Mutating an antibody Fv against a DUF3467 domain-containing protein

The target, a DUF3467 domain-containing protein from a Chloroflexota bacterium: MEADPELITIVEGPPPEFRTVNDEWMYSLLDSARPFFISLCQVRSLKGQILMERCQRTWHAQRSIHLDFPTMSGLRKQLEIVAAKYEALPEGDLLNLWVRHQPQDIQDNMPRRADEDEA

The starting antibody Fv: VH: QVQLVQSGAEVKKPGASVKVSCKASGYTGTNYDVSWVRQAPGQGIEWMGWILLYDGRKNYAQKVQGRVTMTTDRSTSTAYMDLRSLRSDDTAVYYCARDNRPENTISGFFYGMDVWGQGTTVTVSS VL: DVVMTQSPLSLPVTLGQPASISCRSSQSLLDRFGYIYLNWFQQRPGQSPRRLIYKVSNRDSGVPDRFSGSGSGTDFTLKISRVEAEDVGFYYCMQMLNLKGTFGGGTKVEIK

Predicted structure:
Amino acid sequence: MEADPELITIVEGPPPEFRTVNDEWMYSLLDSARPFFISLCQVRSLKGQILMERCQRTWHAQRSIHLDFPTMSGLRKQLEIVAAKYEALPEGDLLNLWVRHQPQDIQDNMPRRADEDEA
Amino acid sequence: QVQLVQSGAEVKKPGASVKVSCKASGYTGTNYDVSWVRQAPGQGIEWMGWILLYDGRKNYAQKVQGRVTMTTDRSTSTAYMDLRSLRSDDTAVYYCARDNRPENTISGFFYGMDVWGQGTTVTVSS
Amino acid sequence: DVVMTQSPLSLPVTLGQPASISCRSSQSLLDRFGYIYLNWFQQRPGQSPRRLIYKVSNRDSGVPDRFSGSGSGTDFTLKISRVEAEDVGFYYCMQMLNLKGTFGGGTKVEIK
Repeated sequence: MEADPELITIVEGPPPEFRTVNDEWMYSLLDSARPFFISLCQVRSLKGQILMERCQRTWHAQRSIHLDFPTMSGLRKQLEIVAAKYEALPEGDLLNLWVRHQPQDIQDNMPRRADEDEA
Repeated sequence: QVQLVQSGAEVKKPGASVKVSCKASGYTGTNYDVSWVRQAPGQGIEWMGWILLYDGRKNYAQKVQGRVTMTTDRSTSTAYMDLRSLRSDDTAVYYCARDNRPENTISGFFYGMDVWGQGTTVTVSS
Repeated sequence: DVVMTQSPLSLPVTLGQPASISCRSSQSLLDRFGYIYLNWFQQRPGQSPRRLIYKVSNRDSGVPDRFSGSGSGTDFTLKISRVEAEDVGFYYCMQMLNLKGTFGGGTKVEIK
């Protein structure tokens, strides 16, 4: 039994939206023995640098850290964070989080697609 | 539960400086932001600025830029607001306020000022 | 540089009747992610301010449901559905777009 992962928890605000990374090098990961997707979510926080540094410390300790987030239904999910980058913006900090997942894991948190309006 | 206790009332002459302290009790961690506002007698609330405890990043209102310094002391959970070159129109009640969020959470947006200090009256008179 | 304008400046209300306070900003408070940085504060006589509403319409814990916030863009409203004696005091809107705050001038609510 593995220990509980470290968490970064979204406690307020809308459910995060994820955008899947579609760069060509990622197709090699899909052909691997354990295929997965990587998606980006962007969240606002005045403490984004602190959270990014916590990710870095956790990875340096060879441990995983997970994003704990709500879906549109209000049920919570956890996905492994594999990269993080902080940006200071005039309207507040932006924390970029890349998560590792299977396709169904973010289905309820995808941005609205333009072609959905034609149905 | 966090409570904020501010230093006592001060009487100052024009040209002097004042340093108001804001101490958190009921420990909630060391990474929080502190905002400062003031309220002149019979007037509305004026935002002065904020400081982030973790890295000392700060943002000041233009009206007090150059005269204010906000600092923190993590070992005592205390924030300070130092206002220099006092004028009579700096007479006000000064308040500190902070958020009460756990360190490892994302609130998505700026939500500060949900816990307030009792206020510190600063009187500037000749 | 965002200017917040409140109206009315004084609002005498009969006990048990509704009250409505308007706040207008000099520019849209909408950020590029679609969020609006507007809060409401209450200050009872002789007390420190207390946050009532954050992000336009979200009530803080312990705030009675007779308080509601609404609005978009540059026009925002705080409503008290049934004014009680404890609601006497000053009410302020505040914006925090670009991490620099501005309060409105305040609205005094009093029982007539």

The site on the target includes three loops, Ile10 to Pro14, Leu46 to Lys47 and Pro90 to Gly92. With them come strand residues such as Ile8, Thr9, Val43, Arg44 and Leu95, and part of a helix between Gln49 and Arg54. Residues are numbered sequentially along each chain, not by an antibody scheme. Nothing here is measured: both the structures and the verdict on each design come from computation. Each design is made from, and compared with, the best so far, called the incumbent.

Design 1 combines heavy-chain Arg57Asn with light-chain Tyr35Arg and is predicted to bind worse than the start. One mutation removes a positive charge from CDR-H2, and the other puts one in place of an aromatic ring in CDR-L1. Neither antibody is placed reliably on the target, so contacts cannot explain the result.

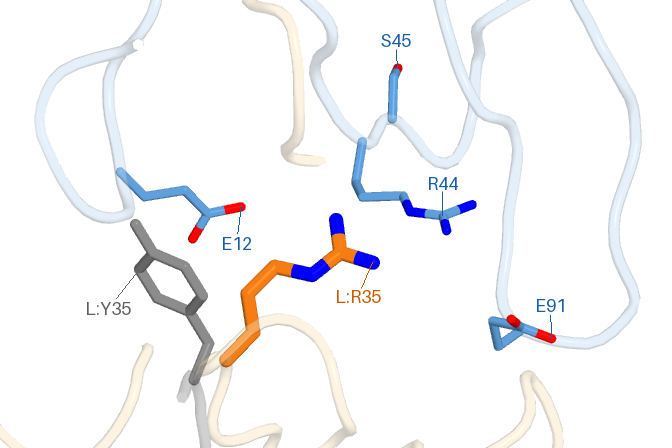
Light-chain Tyr35Arg, with the old binder overlaid on the new pose, the old side chain gray, the new one orange, and target Glu12, Arg44, Ser45 and Glu91 blue. The close-ups each come from a single predicted structure, whose polar contacts are dashed; a bond that most other predictions lack is treated as absent in the text.

Design 2 makes heavy-chain Arg57Leu and Ile106Leu, and computed binding goes down. The first removes the same CDR-H2 charge, while the second moves the branch point of a hydrophobic side chain in CDR-H3. The pose is still too uncertain to interpret, and the start remains the incumbent.

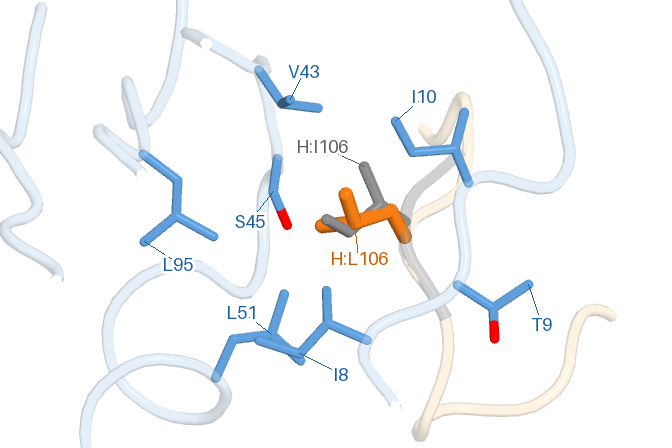
Heavy-chain Ile106Leu with target Ile8, Ile10, Val43, Leu51 and Leu95.

Design 3, heavy-chain Gly108Gln alone, gives a large predicted gain. The complex now has a pose that can be read. In CDR-H3, the glutamine lies against target Glu12, Gly13, Pro14, Val43 and Arg44. Its backbone hydrogen-bonds to that of target Glu12, and its side chain to the backbone of target Pro14 and Arg44. A long side chain ending in an amide suits exposed backbone groups, and replacing a flexible glycine may also steady the loop. This becomes the incumbent.

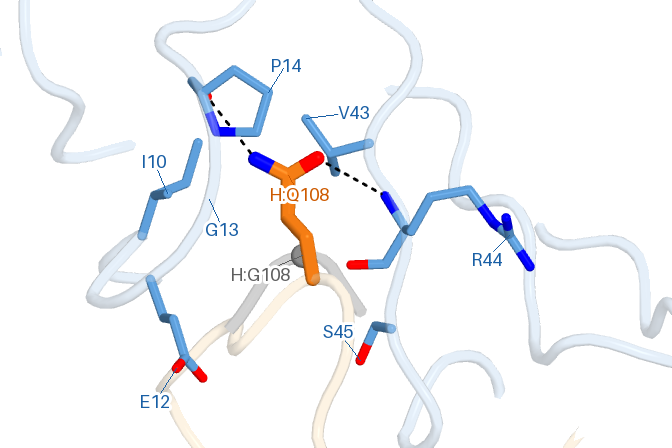
Heavy-chain Gly108Gln with target Glu12, Gly13, Pro14, Val43 and Arg44.

Design 4, light-chain Arg32Asp, is predicted to bind more weakly. The CDR-L1 arginine forms a salt bridge with target Glu91, whereas the aspartate finds no lasting partner. Losing that pair and bringing a like charge near the glutamate probably accounts for the drop.

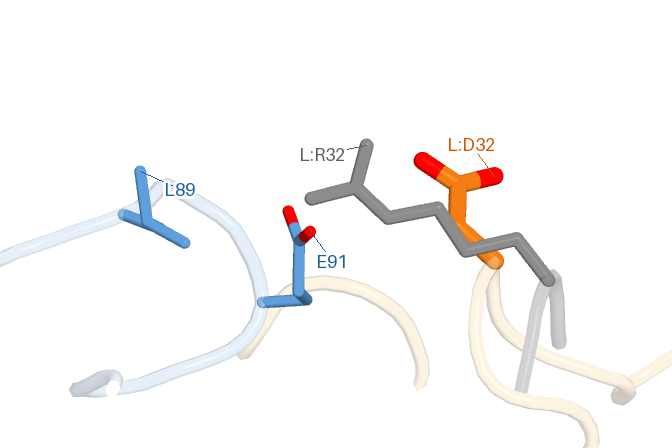
Light-chain Arg32Asp with target Leu89 and Glu91.

Design 5 pairs heavy-chain Gln108Ile with light-chain Leu99Ile, for a predicted loss. Heavy-chain Ile108 still rests on target Val43 and Arg44 but makes none of the glutamine's hydrogen bonds, and heavy-chain Ile106 loses its backbone bond to target Glu12. The CDR-L3 isoleucine keeps target Leu46 and exchanges Glu91 for Gly92. The missing amide is a plausible cause, though the two mutations are not separated.

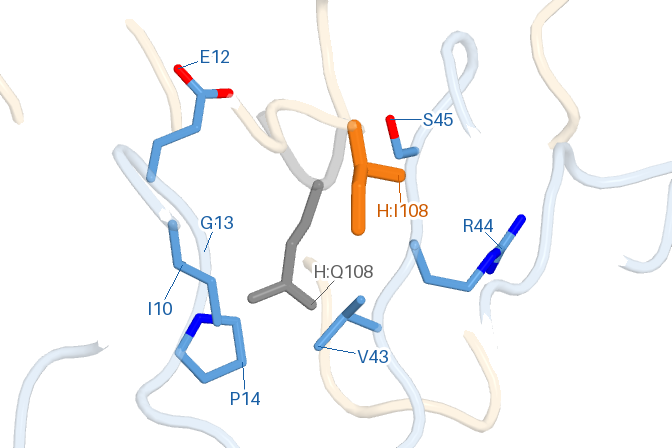
Heavy-chain Gln108Ile with target Glu12, Pro14, Val43 and Arg44.

Design 6, heavy-chain Gln108Gly with light-chain Tyr35Asn, is less likely to bind, by the model. The glycine only grazes target Glu12, and heavy-chain Ile106 and Ser107 both lose their hydrogen bonds to that residue. The light-chain ring that lay on target Pro14 gives way to an asparagine that just reaches target Arg44. The glutamine may help hold its neighbors in place, but the lost ring could also matter.

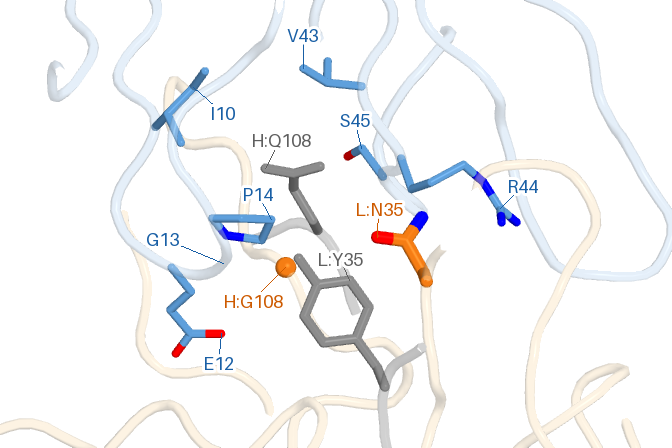
Heavy-chain Gln108Gly and light-chain Tyr35Asn with target Glu12, Gly13, Pro14 and Arg44.

Design 7 introduces heavy-chain Phe109Tyr and Gly112Phe, and computed binding goes up. Both lie in CDR-H3. Either ring at 109 merely brushes target Glu12, but the new phenylalanine settles against target Leu46, where glycine had no stable contact. Heavy-chain Gln108 gains a backbone hydrogen bond to target Arg44, while heavy-chain Arg101 loses a salt bridge and Ile106 a backbone bond, both with target Glu12. Covering the hydrophobic leucine seems the likelier benefit, although neither mutation is tried alone. Both are carried forward.

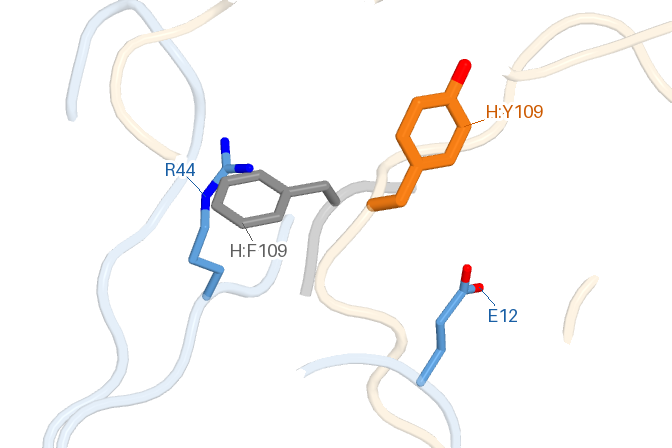
Heavy-chain Phe109Tyr with target Glu12 and Arg44.

Design 8, heavy-chain Asn31Asp, leaves predicted binding about the same. The CDR-H1 asparagine has no persistent contact, whereas the aspartate meets target Lys47 and Ile50 and forms a salt bridge with the lysine. The cost of stripping water from the charges may cancel the benefit. Design 7 stays the incumbent.

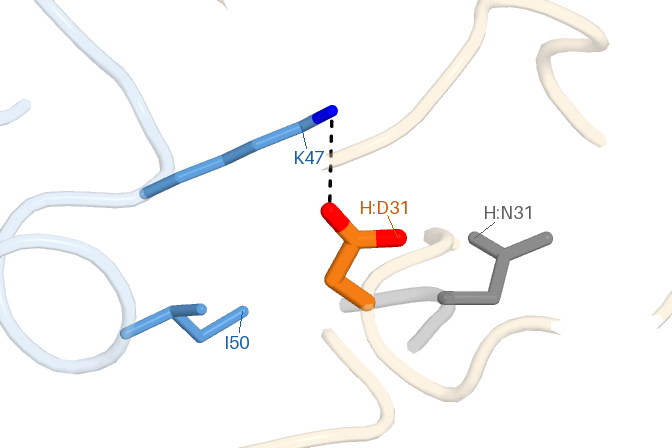
Heavy-chain Asn31Asp with target Lys47 and Ile50.

Design 9 carries heavy-chain Asp33Ile and Thr105Ser, and computed binding holds roughly level. The CDR-H1 isoleucine reaches target Leu46, which the aspartate does not, and serine touches target Val11 as threonine does. Target Lys47 trades a hydrogen bond with the backbone of heavy-chain Pro102 for one with that of heavy-chain Asn31, and gains a salt bridge with heavy-chain Asp99. These changes bring no clear net benefit, and the incumbent stands.

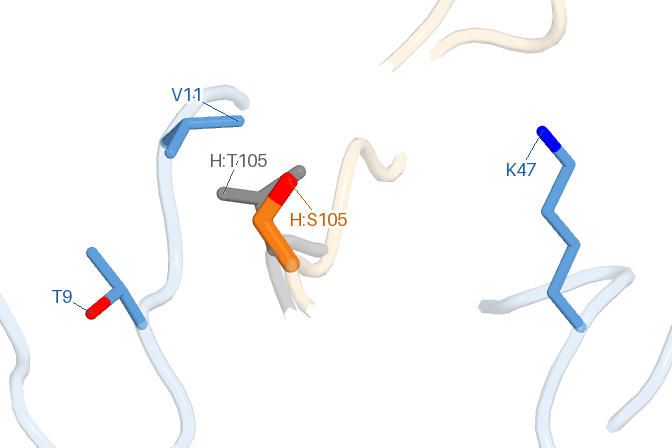
Heavy-chain Thr105Ser with target Thr9, Val11 and Lys47.

Design 10 joins heavy-chain Asp33Ile to light-chain Asn98Leu and is predicted to bind more tightly. The isoleucine again covers target Leu46, with the same rearrangement around target Lys47. In CDR-L3, leucine skims target Pro90 and Glu91 as lightly as asparagine does. The advantage over design 9 could come from this leucine or from keeping heavy-chain Thr105; the contacts do not say. The new incumbent carries both mutations.

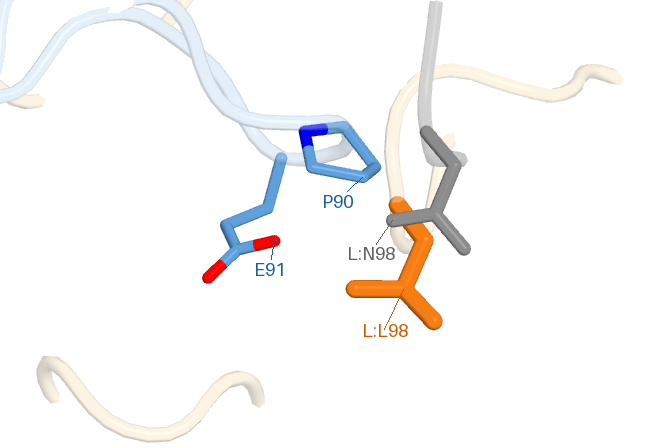
Light-chain Asn98Leu with target Pro90 and Glu91.

Design 11, heavy-chain Asp55Leu and Gln108Ser, brings a predicted loss. The CDR-H2 leucine makes fuller contact with target Gln49 than the aspartate does, but heavy-chain Tyr54 loses its own contact there. Serine hydrogen-bonds through its backbone to target Glu12 and Arg44, yet lacks the glutamine's packing and side-chain bonds. It is probably too short for this position, though the leucine may share the blame.

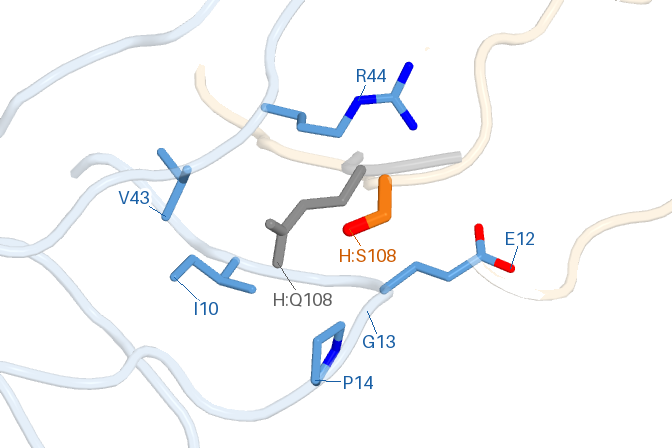
Heavy-chain Gln108Ser with target Glu12, Gly13, Pro14, Val43 and Arg44.

Design 12 makes heavy-chain Glu103Asp and Ser107Gly, and computed binding falls sharply. The aspartate rests on target Ile50, which the glutamate only grazes. Glycine removes the serine's hydrogen bond to target Glu12, and neighboring heavy-chain Gln108 loses its backbone bond to that residue and its contact with target Gly13. New contacts from heavy-chain Asn104 do not compensate. The missing hydroxyl and a looser CDR-H3 are reasonable suspects.

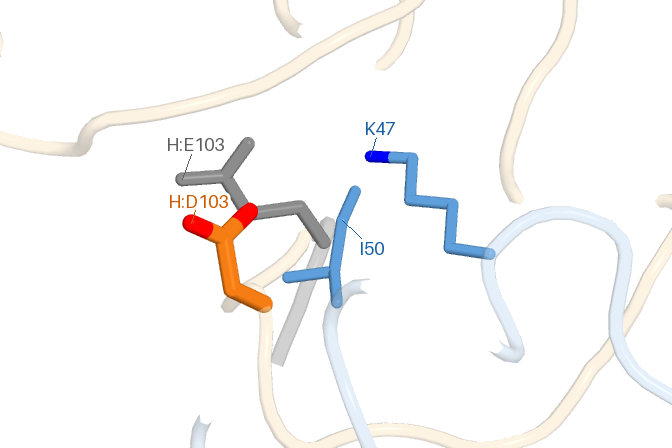
Heavy-chain Glu103Asp with target Lys47 and Ile50.

Design 13, heavy-chain Tyr111Phe, is predicted to bind about as well as the incumbent. The tyrosine touches and hydrogen-bonds to target Glu12, while phenylalanine makes no consistent contact, so this hydroxyl appears dispensable. The bond from heavy-chain Ser107 to target Glu12 also disappears, suggesting that its loss alone does not explain design 12. The mutation is not kept.

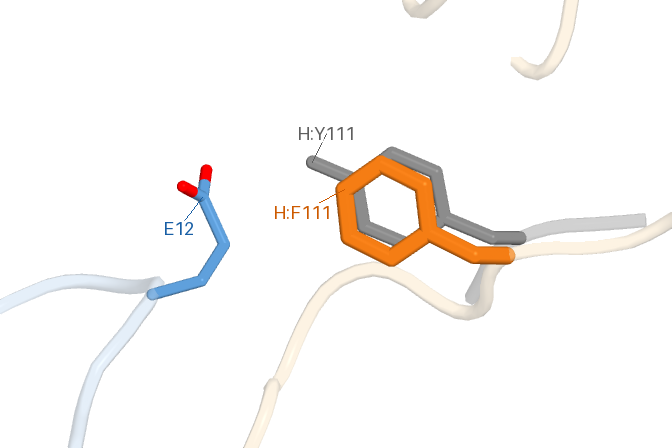
Heavy-chain Tyr111Phe with target Glu12.

Design 14 combines heavy-chain Ile106Leu and Ser107Ala, for a large predicted loss. The isoleucine sits among target Ile8, Ile10, Val43, Leu51 and Leu95, and its backbone pairs with target Thr9, Val11 and Glu12. Leucine keeps much of this but swaps target Leu95 for Ser45 and drops the Glu12 bond. Alanine cannot make the serine's hydrogen bond, and light-chain Leu99 leaves target Leu46. This part of CDR-H3 seems to need a precise fit, though the effect cannot be assigned to either mutation.

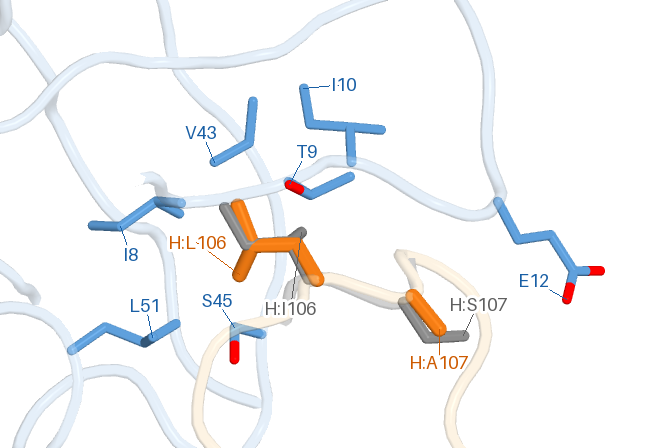
Heavy-chain Ile106Leu and Ser107Ala with target Ile8, Ile10, Glu12, Val43, Ser45 and Leu51.

Design 15, heavy-chain Arg101Glu with Tyr111Arg, produces little change in computed binding. The glutamate replaces a backbone hydrogen bond to target Lys47 with a salt bridge, and the new arginine bridges to target Glu12 in place of the tyrosine's hydrogen bond. Meanwhile, heavy-chain Asn31 and Asp99 lose their bonds to target Lys47, so the new pairs may simply substitute for old interactions. Neither mutation is kept.

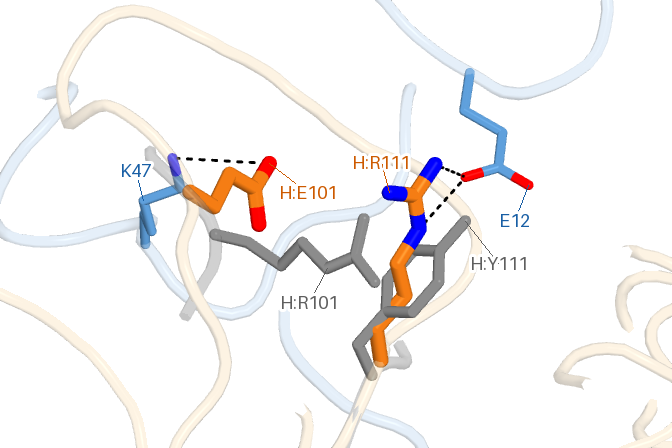
Heavy-chain Arg101Glu and Tyr111Arg with target Glu12 and Lys47.

The best overall is design 10, which has a confidently modelled interface and is predicted to bind far better than the start. It carries heavy-chain Asp33Ile, Gly108Gln, Phe109Tyr and Gly112Phe, and light-chain Asn98Leu.

Its sequence: VH: QVQLVQSGAEVKKPGASVKVSCKASGYTGTNYIVSWVRQAPGQGIEWMGWILLYDGRKNYAQKVQGRVTMTTDRSTSTAYMDLRSLRSDDTAVYYCARDNRPENTISQYFYFMDVWGQGTTVTVSS VL: DVVMTQSPLSLPVTLGQPASISCRSSQSLLDRFGYIYLNWFQQRPGQSPRRLIYKVSNRDSGVPDRFSGSGSGTDFTLKISRVEAEDVGFYYCMQMLLLKGTFGGGTKVEIK

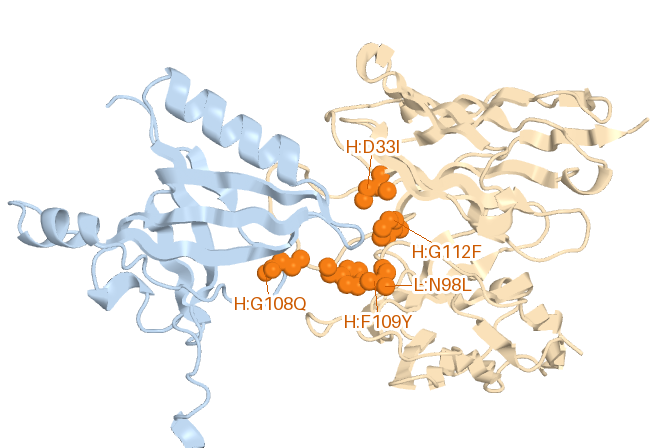
The whole final complex, with the target pale blue, the binder pale orange, and side chains that differ from the start as orange spheres.

Against this target, the predictions favor an interface built on heavy-chain 106 to 108. Glutamine at 108 has the clearest support, with an amide that reaches the backbone of target Pro14 and Arg44. Beside it, isoleucine at 106 fits the hydrophobic patch while pairing with the target backbone, and serine at 107 faces target Glu12. Around this core, the predictions favor a positive residue at light-chain 32 opposite target Glu91 and, less certainly, hydrophobic side chains at heavy-chain 33 and 112 over target Leu46.

They argue against an acid at light-chain 32 and glycine at heavy-chain 108. On the evidence of paired mutations, they also disfavor isoleucine or serine at heavy-chain 108, and replacing heavy-chain Ile106, heavy-chain Ser107 or light-chain Tyr35. The same caution applies to heavy-chain Arg57, which pairs with target Asp93 in the final model. New salt bridges to target Lys47 or Glu12 bring no clear predicted gain by themselves.